Q: What surface of the target does the binder cover?

A: The target is ferredoxin, and the binder, a nanobody, covers a mostly helical patch that includes a short loop and mixes hydrophobic and charged side chains. Every structure and binding effect discussed here comes from computation, and none from measurement.

Q: These are the starting sequences, numbered sequentially along each chain with no antibody scheme.

Target: MNQQYQDCLEACKKCLEACNHCFDACLSEEDVKMMADCIRSDRECADACAFAITAMQSNSPHVREICGLCAEICEACADECAKHDHDHCQHCAEACRKCAEECRKMAV

Nanobody: QVQLVESGGGLVQAGGSLRLSCAASGFTGIPDVMAWYRQAPGKEREWVAAISTYSGTTKYADSVKGRFTISRDNAKNTVYLQMNSLKPEDTAVYYCYVLDYGEYWGQGTQVTVSA

Here is the predicted structure of the unmutated complex.
């Protein structure tokens, strides 16, 4: 298996897991509205990662474009999550940045 | 235009029950998160419960766990708060909150629990 392809797939899977966890953890904060931007970003990023995973696993002819979009969404999610001190937000930001890095390699 | 319409508030004796509804309209799809907040006189608005319309996950503030239940009807874009075993401390204006690409608040409905 192509190592770059495998690395991107693994990064997207970890990002998906981190975004879903962060989404649910943000719902437990005492002021959900304070986390609104993070929650919205997590949902969008999780959806993008799931789409990219499917595209890579099915050998879609559109994998380059899908990963390019995923990288943009993941970077925005990482920027938003990094603003928050919660452990789940910081973990999500790290996973999203790694995912964006790998997705940009796939989009070249 | 997005609109949130709360209903179901009122006066109830301690130990009683009420069911709040919030009908949401004007969204192009199902909102991501729907929640209830409350504000008692002289206090800050506080979160009560939330439901993810995406995953169905529900979360509750510690002060209402086991007494309140949040639920939704996606076909009607309506969120409910079933409030059981009400206490005088639950007296507040209850606000519907919807999170999508924007944040939206209802006008509030008064709940008064008499001793």
């Amino acid at each position: 298996m192509n190592q770059q392809y495998q690395d991107c797939l693994e990064a997207c899977k970890k990002c998906l897991e981190a975004c879903n966890h962060c989404f649910d953890a943000c719902l437990s904060e005492e002021d959900v509205k304070m986390m609104a931007d993070c929650i919205r970003s997590d949902r969008e990023c999780a959806d993008a990662c799931a789409f990219a995973i499917t595209a890579m696993q099915s050998n879609s002819p559109h994998v380059r474009e899908i990963c390019g979009l995923c990288a943009e969404i993941c970077e925005a999610c990482a920027d938003e999550c990094a603003k928050h001190d919660h452990d789940h937000c910081q973990h999500c930001a790290e996973a999203c940045r790694k995912c964006a890095e790998e997705c940009r390699k796939m989009a070249v | 235009q997005v609109q949130l319409v709360e209903s179901g508030g009122g006066l109830v004796q301690a130990g009683g029950s009420l069911r709040l509804s919030c009908a949401a309209s004007g969204f192009t799809g199902i909102p991501d998160v729907m929640a209830w907040y409350r504000q008692a006189p002289g206090k800050e608005r506080e979160w009560v419960a939330a439901i993810s319309t995406y995953s169905g996950t529900t979360k509750y503030a510690d002060s209402v766990k086991g007494r309140f239940t949040i639920s939704r009807d996606n076909a009607k874009n309506t969120v409910y708060l079933q409030m059981n075993s009400l206490k005088p401390e639950d007296t507040a204006v209850y606000y519907c909150y919807v999170l999508d690409y924007g944040e939206y608040w209802g006008q509030g409905t008064q709940v008064t629990v008499s001793a």

The first candidate makes D32W in CDR1 and S52N in CDR2. Binder D32 forms a salt bridge with target R43, and S52 rests against target F23. What happens?

A: It is a better predicted binder and becomes the incumbent, the best design so far. W32 lies against target F23, R40 and R43, while N52 keeps the F23 contact and hydrogen bonds to target D24. A broad indole ring can cover both aromatic and arginine side chains, which may outweigh the lost salt bridge, but the two edits share the credit.

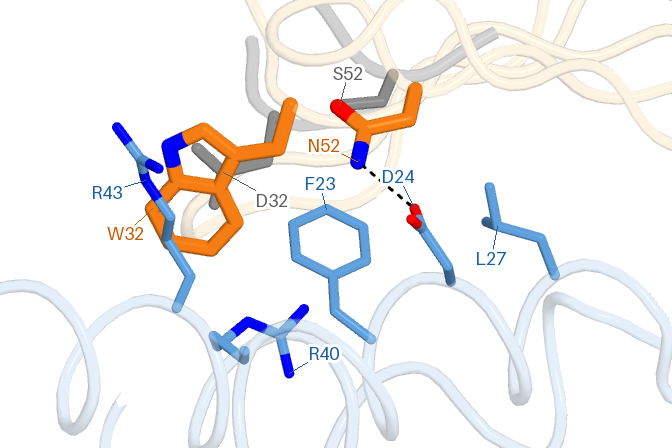
D32W and S52N beside target F23, D24, L27, R40 and R43, with old side chains gray, new ones orange and target residues blue. These views use one predicted model apiece and draw its polar contacts as dashes; a bond that most other predictions lack is treated as absent in the text.

Q: What about L99D in CDR3, where the leucine sits against target A36 and I39?

A: The predicted loss is large, and the candidate has no reliable binding pose. Placing a carboxylate against a hydrophobic patch probably costs it its water without offering a partner in return.

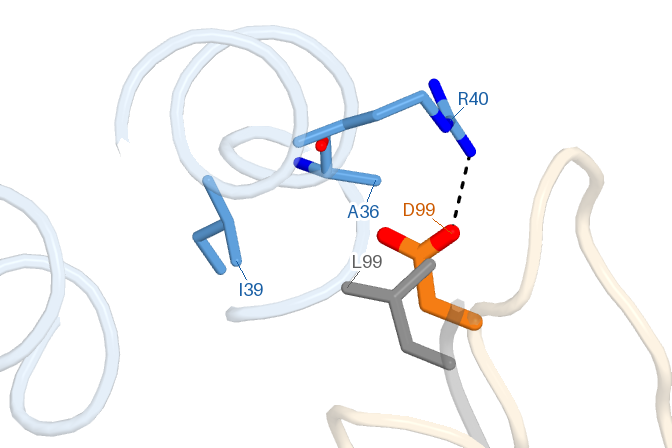
L99D with target A36, I39 and R40.

Q: N52F and K59W come together in CDR2. Binder N52 touches target F23 and bonds to D24, and K59 lies along target L27 and S28. How does the pair fare?

A: It is a far poorer predicted binder, with no trustworthy pose to inspect. The large rings may crowd this edge of the interface, though neither can be blamed alone.

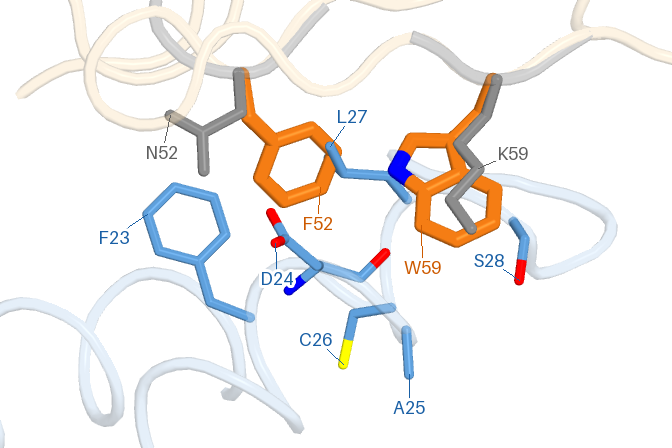
N52F and K59W laid onto the earlier design's pose, with target F23, D24, A25, C26, L27 and S28.

Q: And K59N, replacing that same lysine beside target L27 and S28?

A: A predicted gain makes this the incumbent. N59 hydrogen bonds to the backbone of target S28, and binder Y97 picks up contact with target V32. A short amide seems well suited to the backbone exposed where the helix ends.

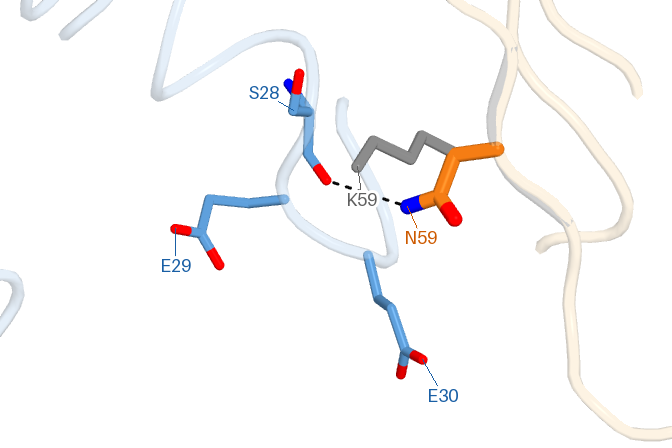
K59N with target S28, E29 and E30, the old binder laid onto the new pose.

Q: In CDR2, Y54 has no consistent contact with the target in the incumbent. What does Y54D do?

A: Predicted binding is about the same, so the incumbent stays. D54 finds no partner either. Some contacts shift elsewhere, but the position itself appears to contribute little.

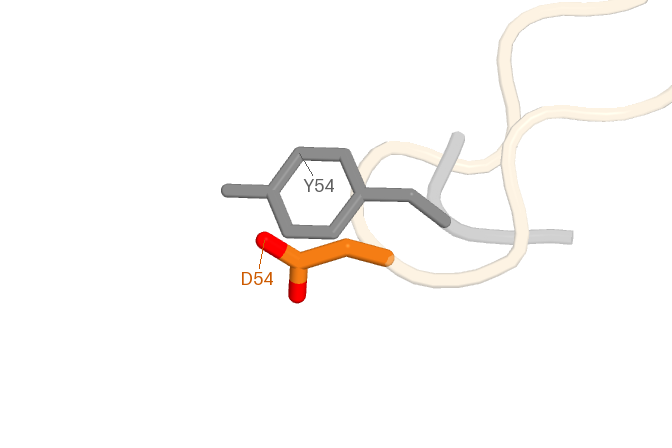
Y54D, with no target residue near enough to be drawn.

Q: Next are A50V in CDR2 and Y101R in CDR3. Binder A50 only grazes target V32, while Y101 leans on target R40 and hydrogen bonds to it through the backbone. What is the result?

A: The candidate is a better predicted binder, and both edits carry forward. V50 reaches target L27 and V32, plausibly filling space that alanine leaves empty. R101 keeps only the backbone bond to R40, so its contacts suggest no benefit of their own, but the effects are not separated here.

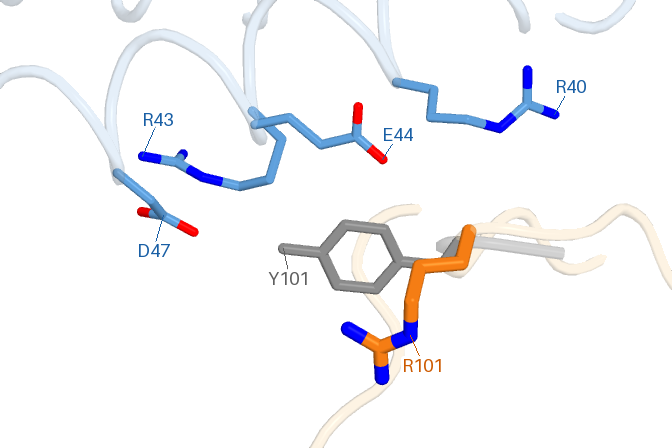
Y101R with target R40, R43, E44 and D47.

Q: Suppose N52A is combined with R101Y. Binder N52 bonds to target D24 and touches L27, and R101 has its backbone bond to target R40.

A: That gives a predicted loss. A52 merely brushes target F23 and L27, without the D24 bond. Y101 keeps the backbone bond and touches target E44, while binder Y37 loses its bond to the backbone of target V32. Either edit could be responsible.

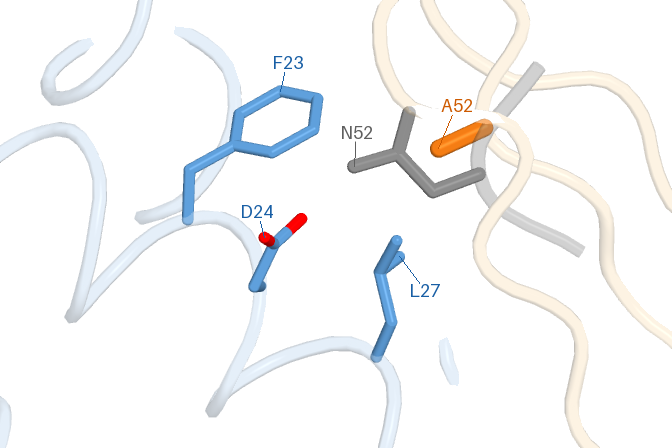
N52A with target F23, D24 and L27.

Q: What of N52L with L99F? The asparagine meets target D24 and L27, and the leucine meets target A36 and I39.

A: The predicted loss is severe, and no dependable pose emerges. Both new residues are hydrophobic, but leucine cannot hydrogen bond to D24 and phenylalanine may be too bulky for its site. Which matters more is unresolved.

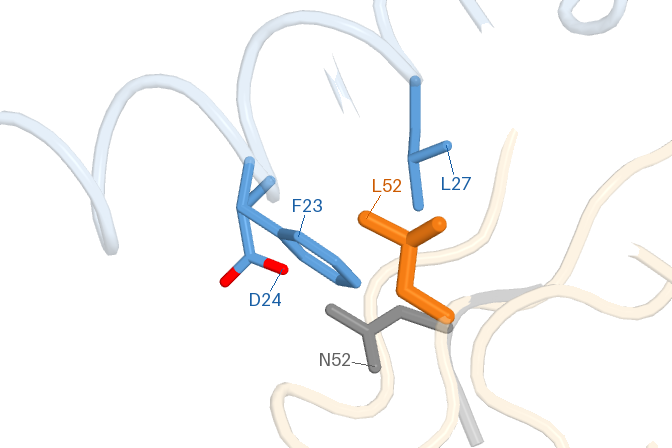
N52L laid onto the earlier design's pose, with target F23, D24 and L27.

Q: Binder A35, in CDR1, makes only glancing contact with target V32. How does A35G do?

A: It is a poorer predicted binder. G35 has no lasting target contact, and binder Y37 loses its bond to the V32 backbone. The methyl group may help fill the interface or steady the strand that carries Y37.

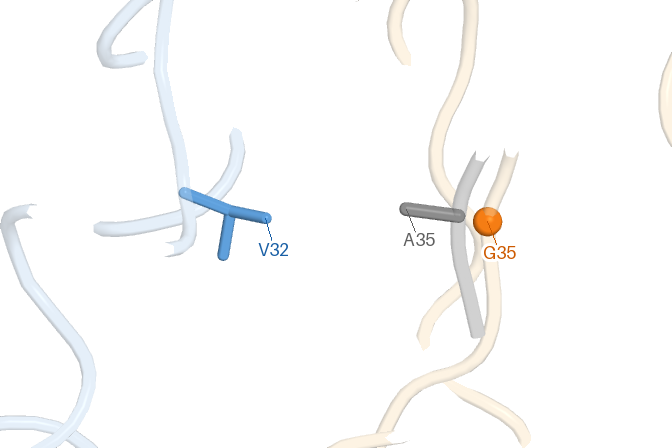
A35G with target V32.

Q: Binder N59 hydrogen bonds to the backbone of target L27 and S28. What follows from N59L?

A: A predicted loss follows. L59 rests against target S28 and E29 but cannot make those bonds, and binder V50 slips away from target L27. Since leucine and asparagine are similar in size, the amide is probably what counts.

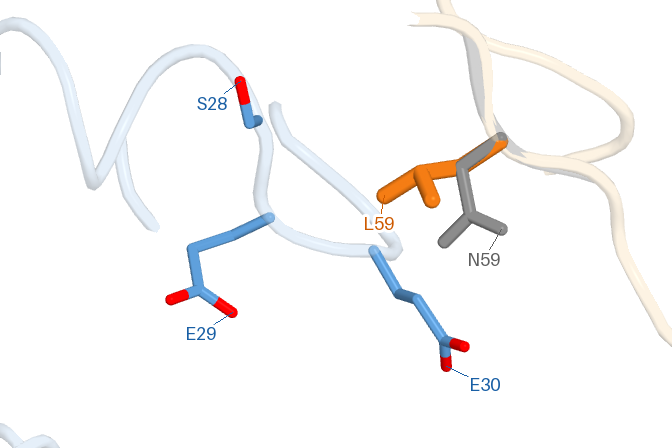
N59L with target S28, E29 and E30, the old binder laid onto the new pose.

Q: L99I swaps one isomer for another against target A36 and I39. Does it register?

A: It registers as a predicted gain and joins the incumbent. I99 touches target V32 as well as A36 and I39, and binder E103 gains a salt bridge to target R40, although Y37 lets go of V32. Branching nearer the backbone seems to fit this hydrophobic patch better.

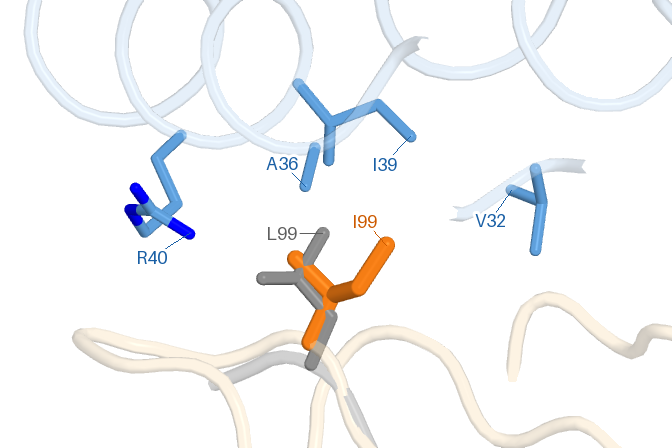
L99I with target V32, A36, I39 and R40.

Q: And I99T, at the isoleucine now touching target V32, A36 and I39?

A: That candidate is a much poorer predicted binder. T99 keeps I39 and hydrogen bonds to target R40, but gives up V32 and A36, and binder W105 loses target K33. Threonine branches in the same place, so the likely trouble is that it is smaller and more polar.

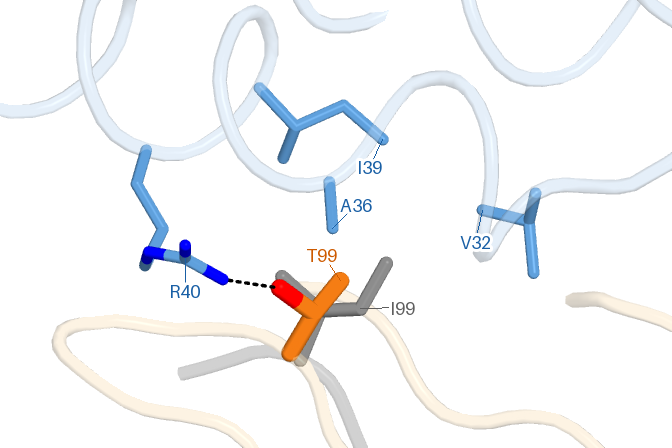
I99T with target V32, A36, I39 and R40.

Q: In CDR2, S55 hydrogen bonds to target D24. What does S55T bring?

A: There is no appreciable predicted change, and serine stays. T55 keeps the bond and sits more closely against D24, while binder T57 loses touch with target L27. Either hydroxyl side chain apparently serves.

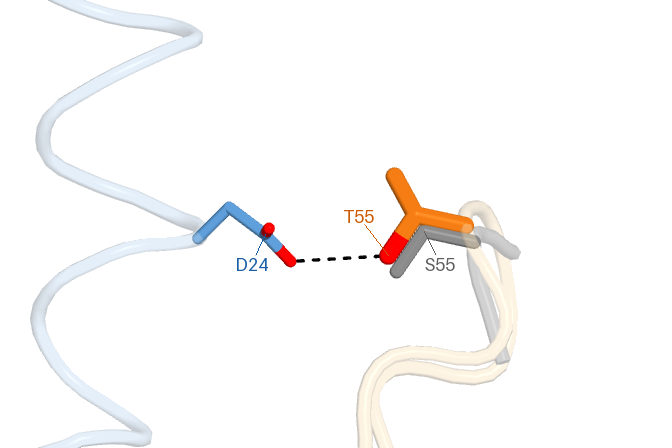
S55T with target D24.

Q: Y97L alters a CDR3 tyrosine lying against target V32 and K33. How does it compare?

A: It comes out as a predicted loss. L97 holds on to K33 but not V32, and binder E103 loses contact with target A36 and R40. The longer, flat ring probably spans this surface in a way leucine cannot.

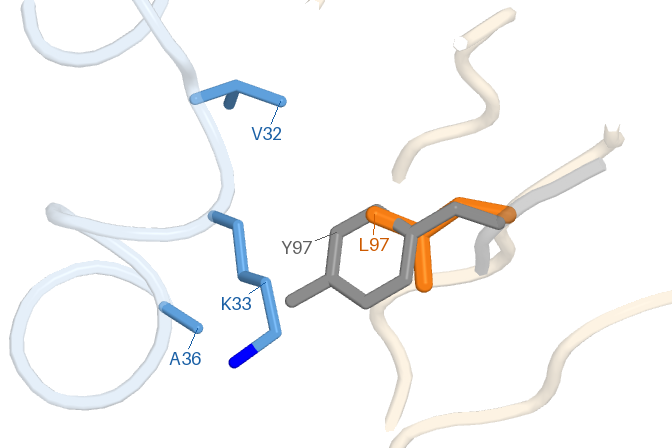
Y97L with target V32, K33 and A36.

Q: Binder I51, in CDR2, hardly reaches target L27. What about I51G?

A: The candidate is a poorer predicted binder. G51 is just as marginal at L27, and the mixed changes elsewhere do not explain the result. This isoleucine usually points into a nanobody's core, so removing it may loosen CDR2.

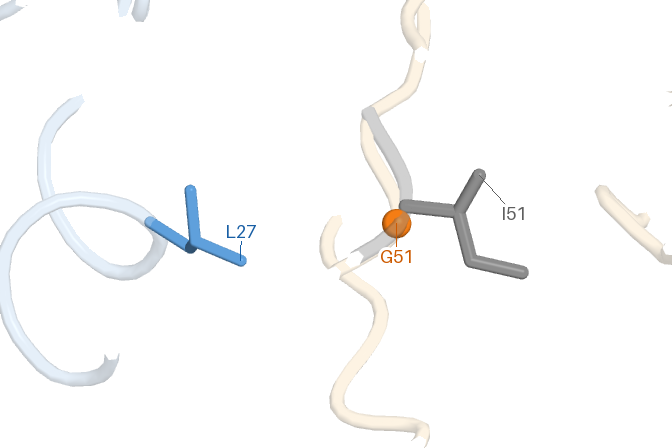
I51G with target L27.

Q: Now take W32D with N52A. Binder W32 covers target F23, R40 and R43, and N52 bonds to target D24.

A: Together they give a predicted loss. D32 restores the salt bridge to R43 but leaves F23 and R40, and A52 only skims target F23 and L27. This fits a preference for tryptophan, without proving it, because N52A comes along too.

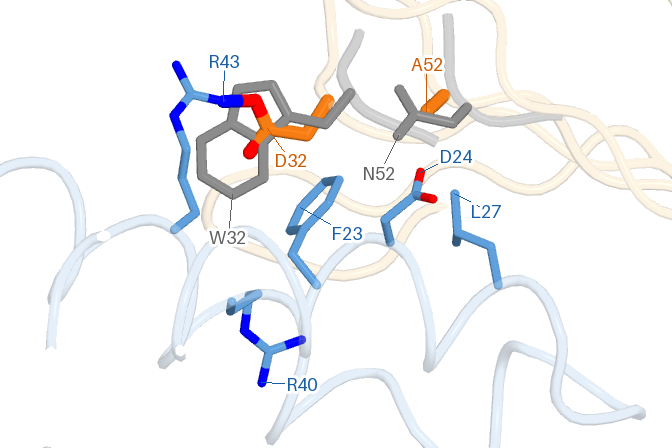
W32D and N52A with target F23, D24, L27, R40 and R43.

Q: What does N52G do, given that asparagine's hydrogen bond to target D24?

A: It yields a better predicted binder and a new incumbent. G52 scarcely touches target L27 and the bond is gone. Binder N59 gains contact with target S28, but several other contacts fade, so they offer no clear explanation. Glycine may permit a loop shape that side chains hinder, while binder S55 and T57 still satisfy D24.

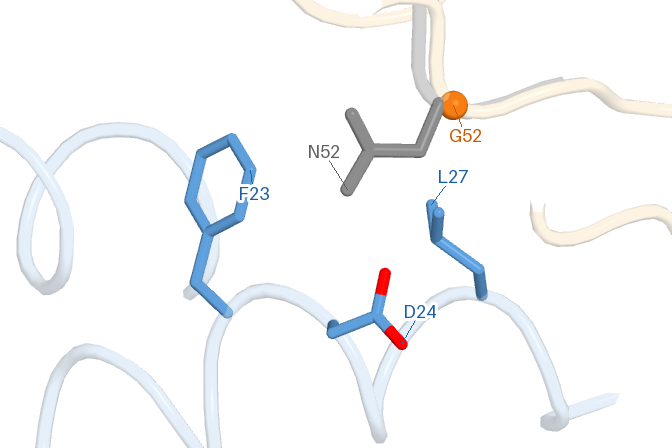
N52G with target F23, D24 and L27.

Q: V50I and T57L are both in CDR2. Binder V50 touches target V32, and T57 bonds to target D24 while resting on L27. What is the verdict?

A: The pair brings a large predicted loss. I50 reaches both L27 and V32, and L57 keeps L27 but drops the D24 bond. Leaving that carboxylate beside a leucine may be costly, or the added bulk may crowd L27; neither edit is isolated.

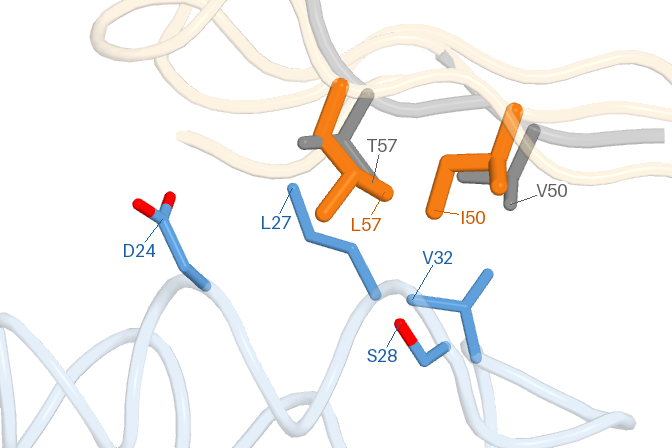
T57L and V50I with target D24, L27, S28 and V32.

Q: G52S returns the starting residue to a position where glycine only brushes target L27. What happens?

A: It is a poorer predicted binder, so glycine stays. S52 lightly touches target F23, D24 and L27 without a hydrogen bond, and binder E103 loses a salt bridge to target K33. With both serine and asparagine trailing glycine, backbone freedom or close approach may matter more here than side-chain contact.

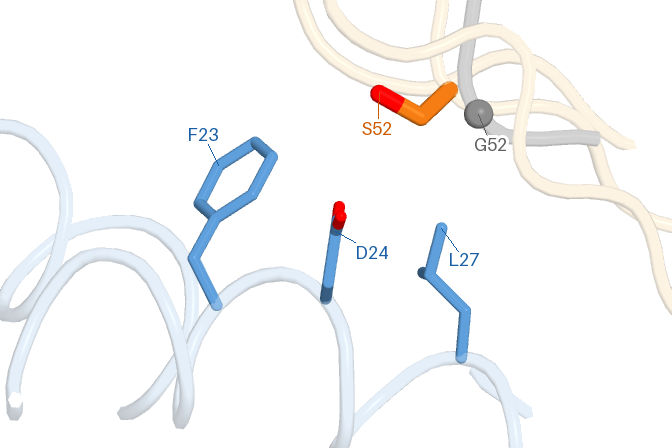
G52S with target F23, D24 and L27.

Q: Which design is best overall?

A: The incumbent carrying D32W, A50V, S52G, K59N, L99I and Y101R is a far better predicted binder than the start, and its interface is modelled with confidence.

Final nanobody: QVQLVESGGGLVQAGGSLRLSCAASGFTGIPWVMAWYRQAPGKEREWVAVIGTYSGTTNYADSVKGRFTISRDNAKNTVYLQMNSLKPEDTAVYYCYVIDRGEYWGQGTQVTVSA

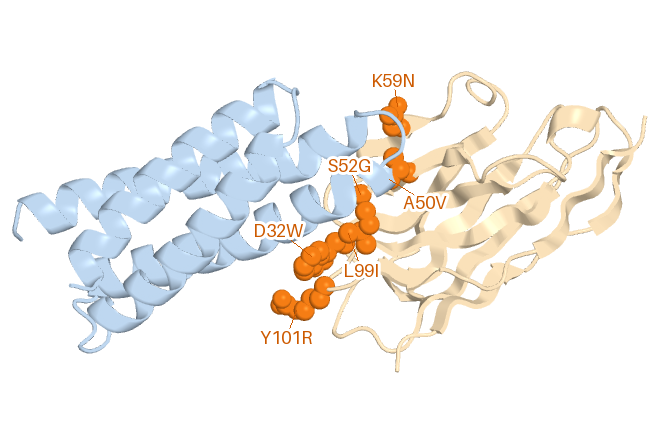
The whole final complex, with the target pale blue, the binder pale orange and the side chains that differ from the start as orange spheres.

Q: So what does this target want from a binder?

A: The predictions favor close hydrophobic coverage of target V32, A36 and I39, best supplied by binder I99, with the aromatic Y97 spanning target V32 and K33. Binder W32 over target F23, R40 and R43, V50 against target V32, and R101 also belong to the favored design, though each is supported only by paired edits.

Around that center, they favor small polar partners: binder N59 for the backbone of target L27 and S28, and hydroxyls at binder 55 and 57 for target D24. Binder 52 does best as glycine, A35 and I51 do better than glycine, and 54 accepts tyrosine or aspartate. In the final model, binder Y37, W47 and W105 hold the target's E30 to K33 stretch, and binder E103 pairs with target K33 and R40, though no edit tests those binder positions.

Above all, the predictions argue against aspartate or threonine at binder 99. They also disfavor leucine at 59 or 97 and, less certainly because those edits come in pairs, added bulk at 52, 57 and 59.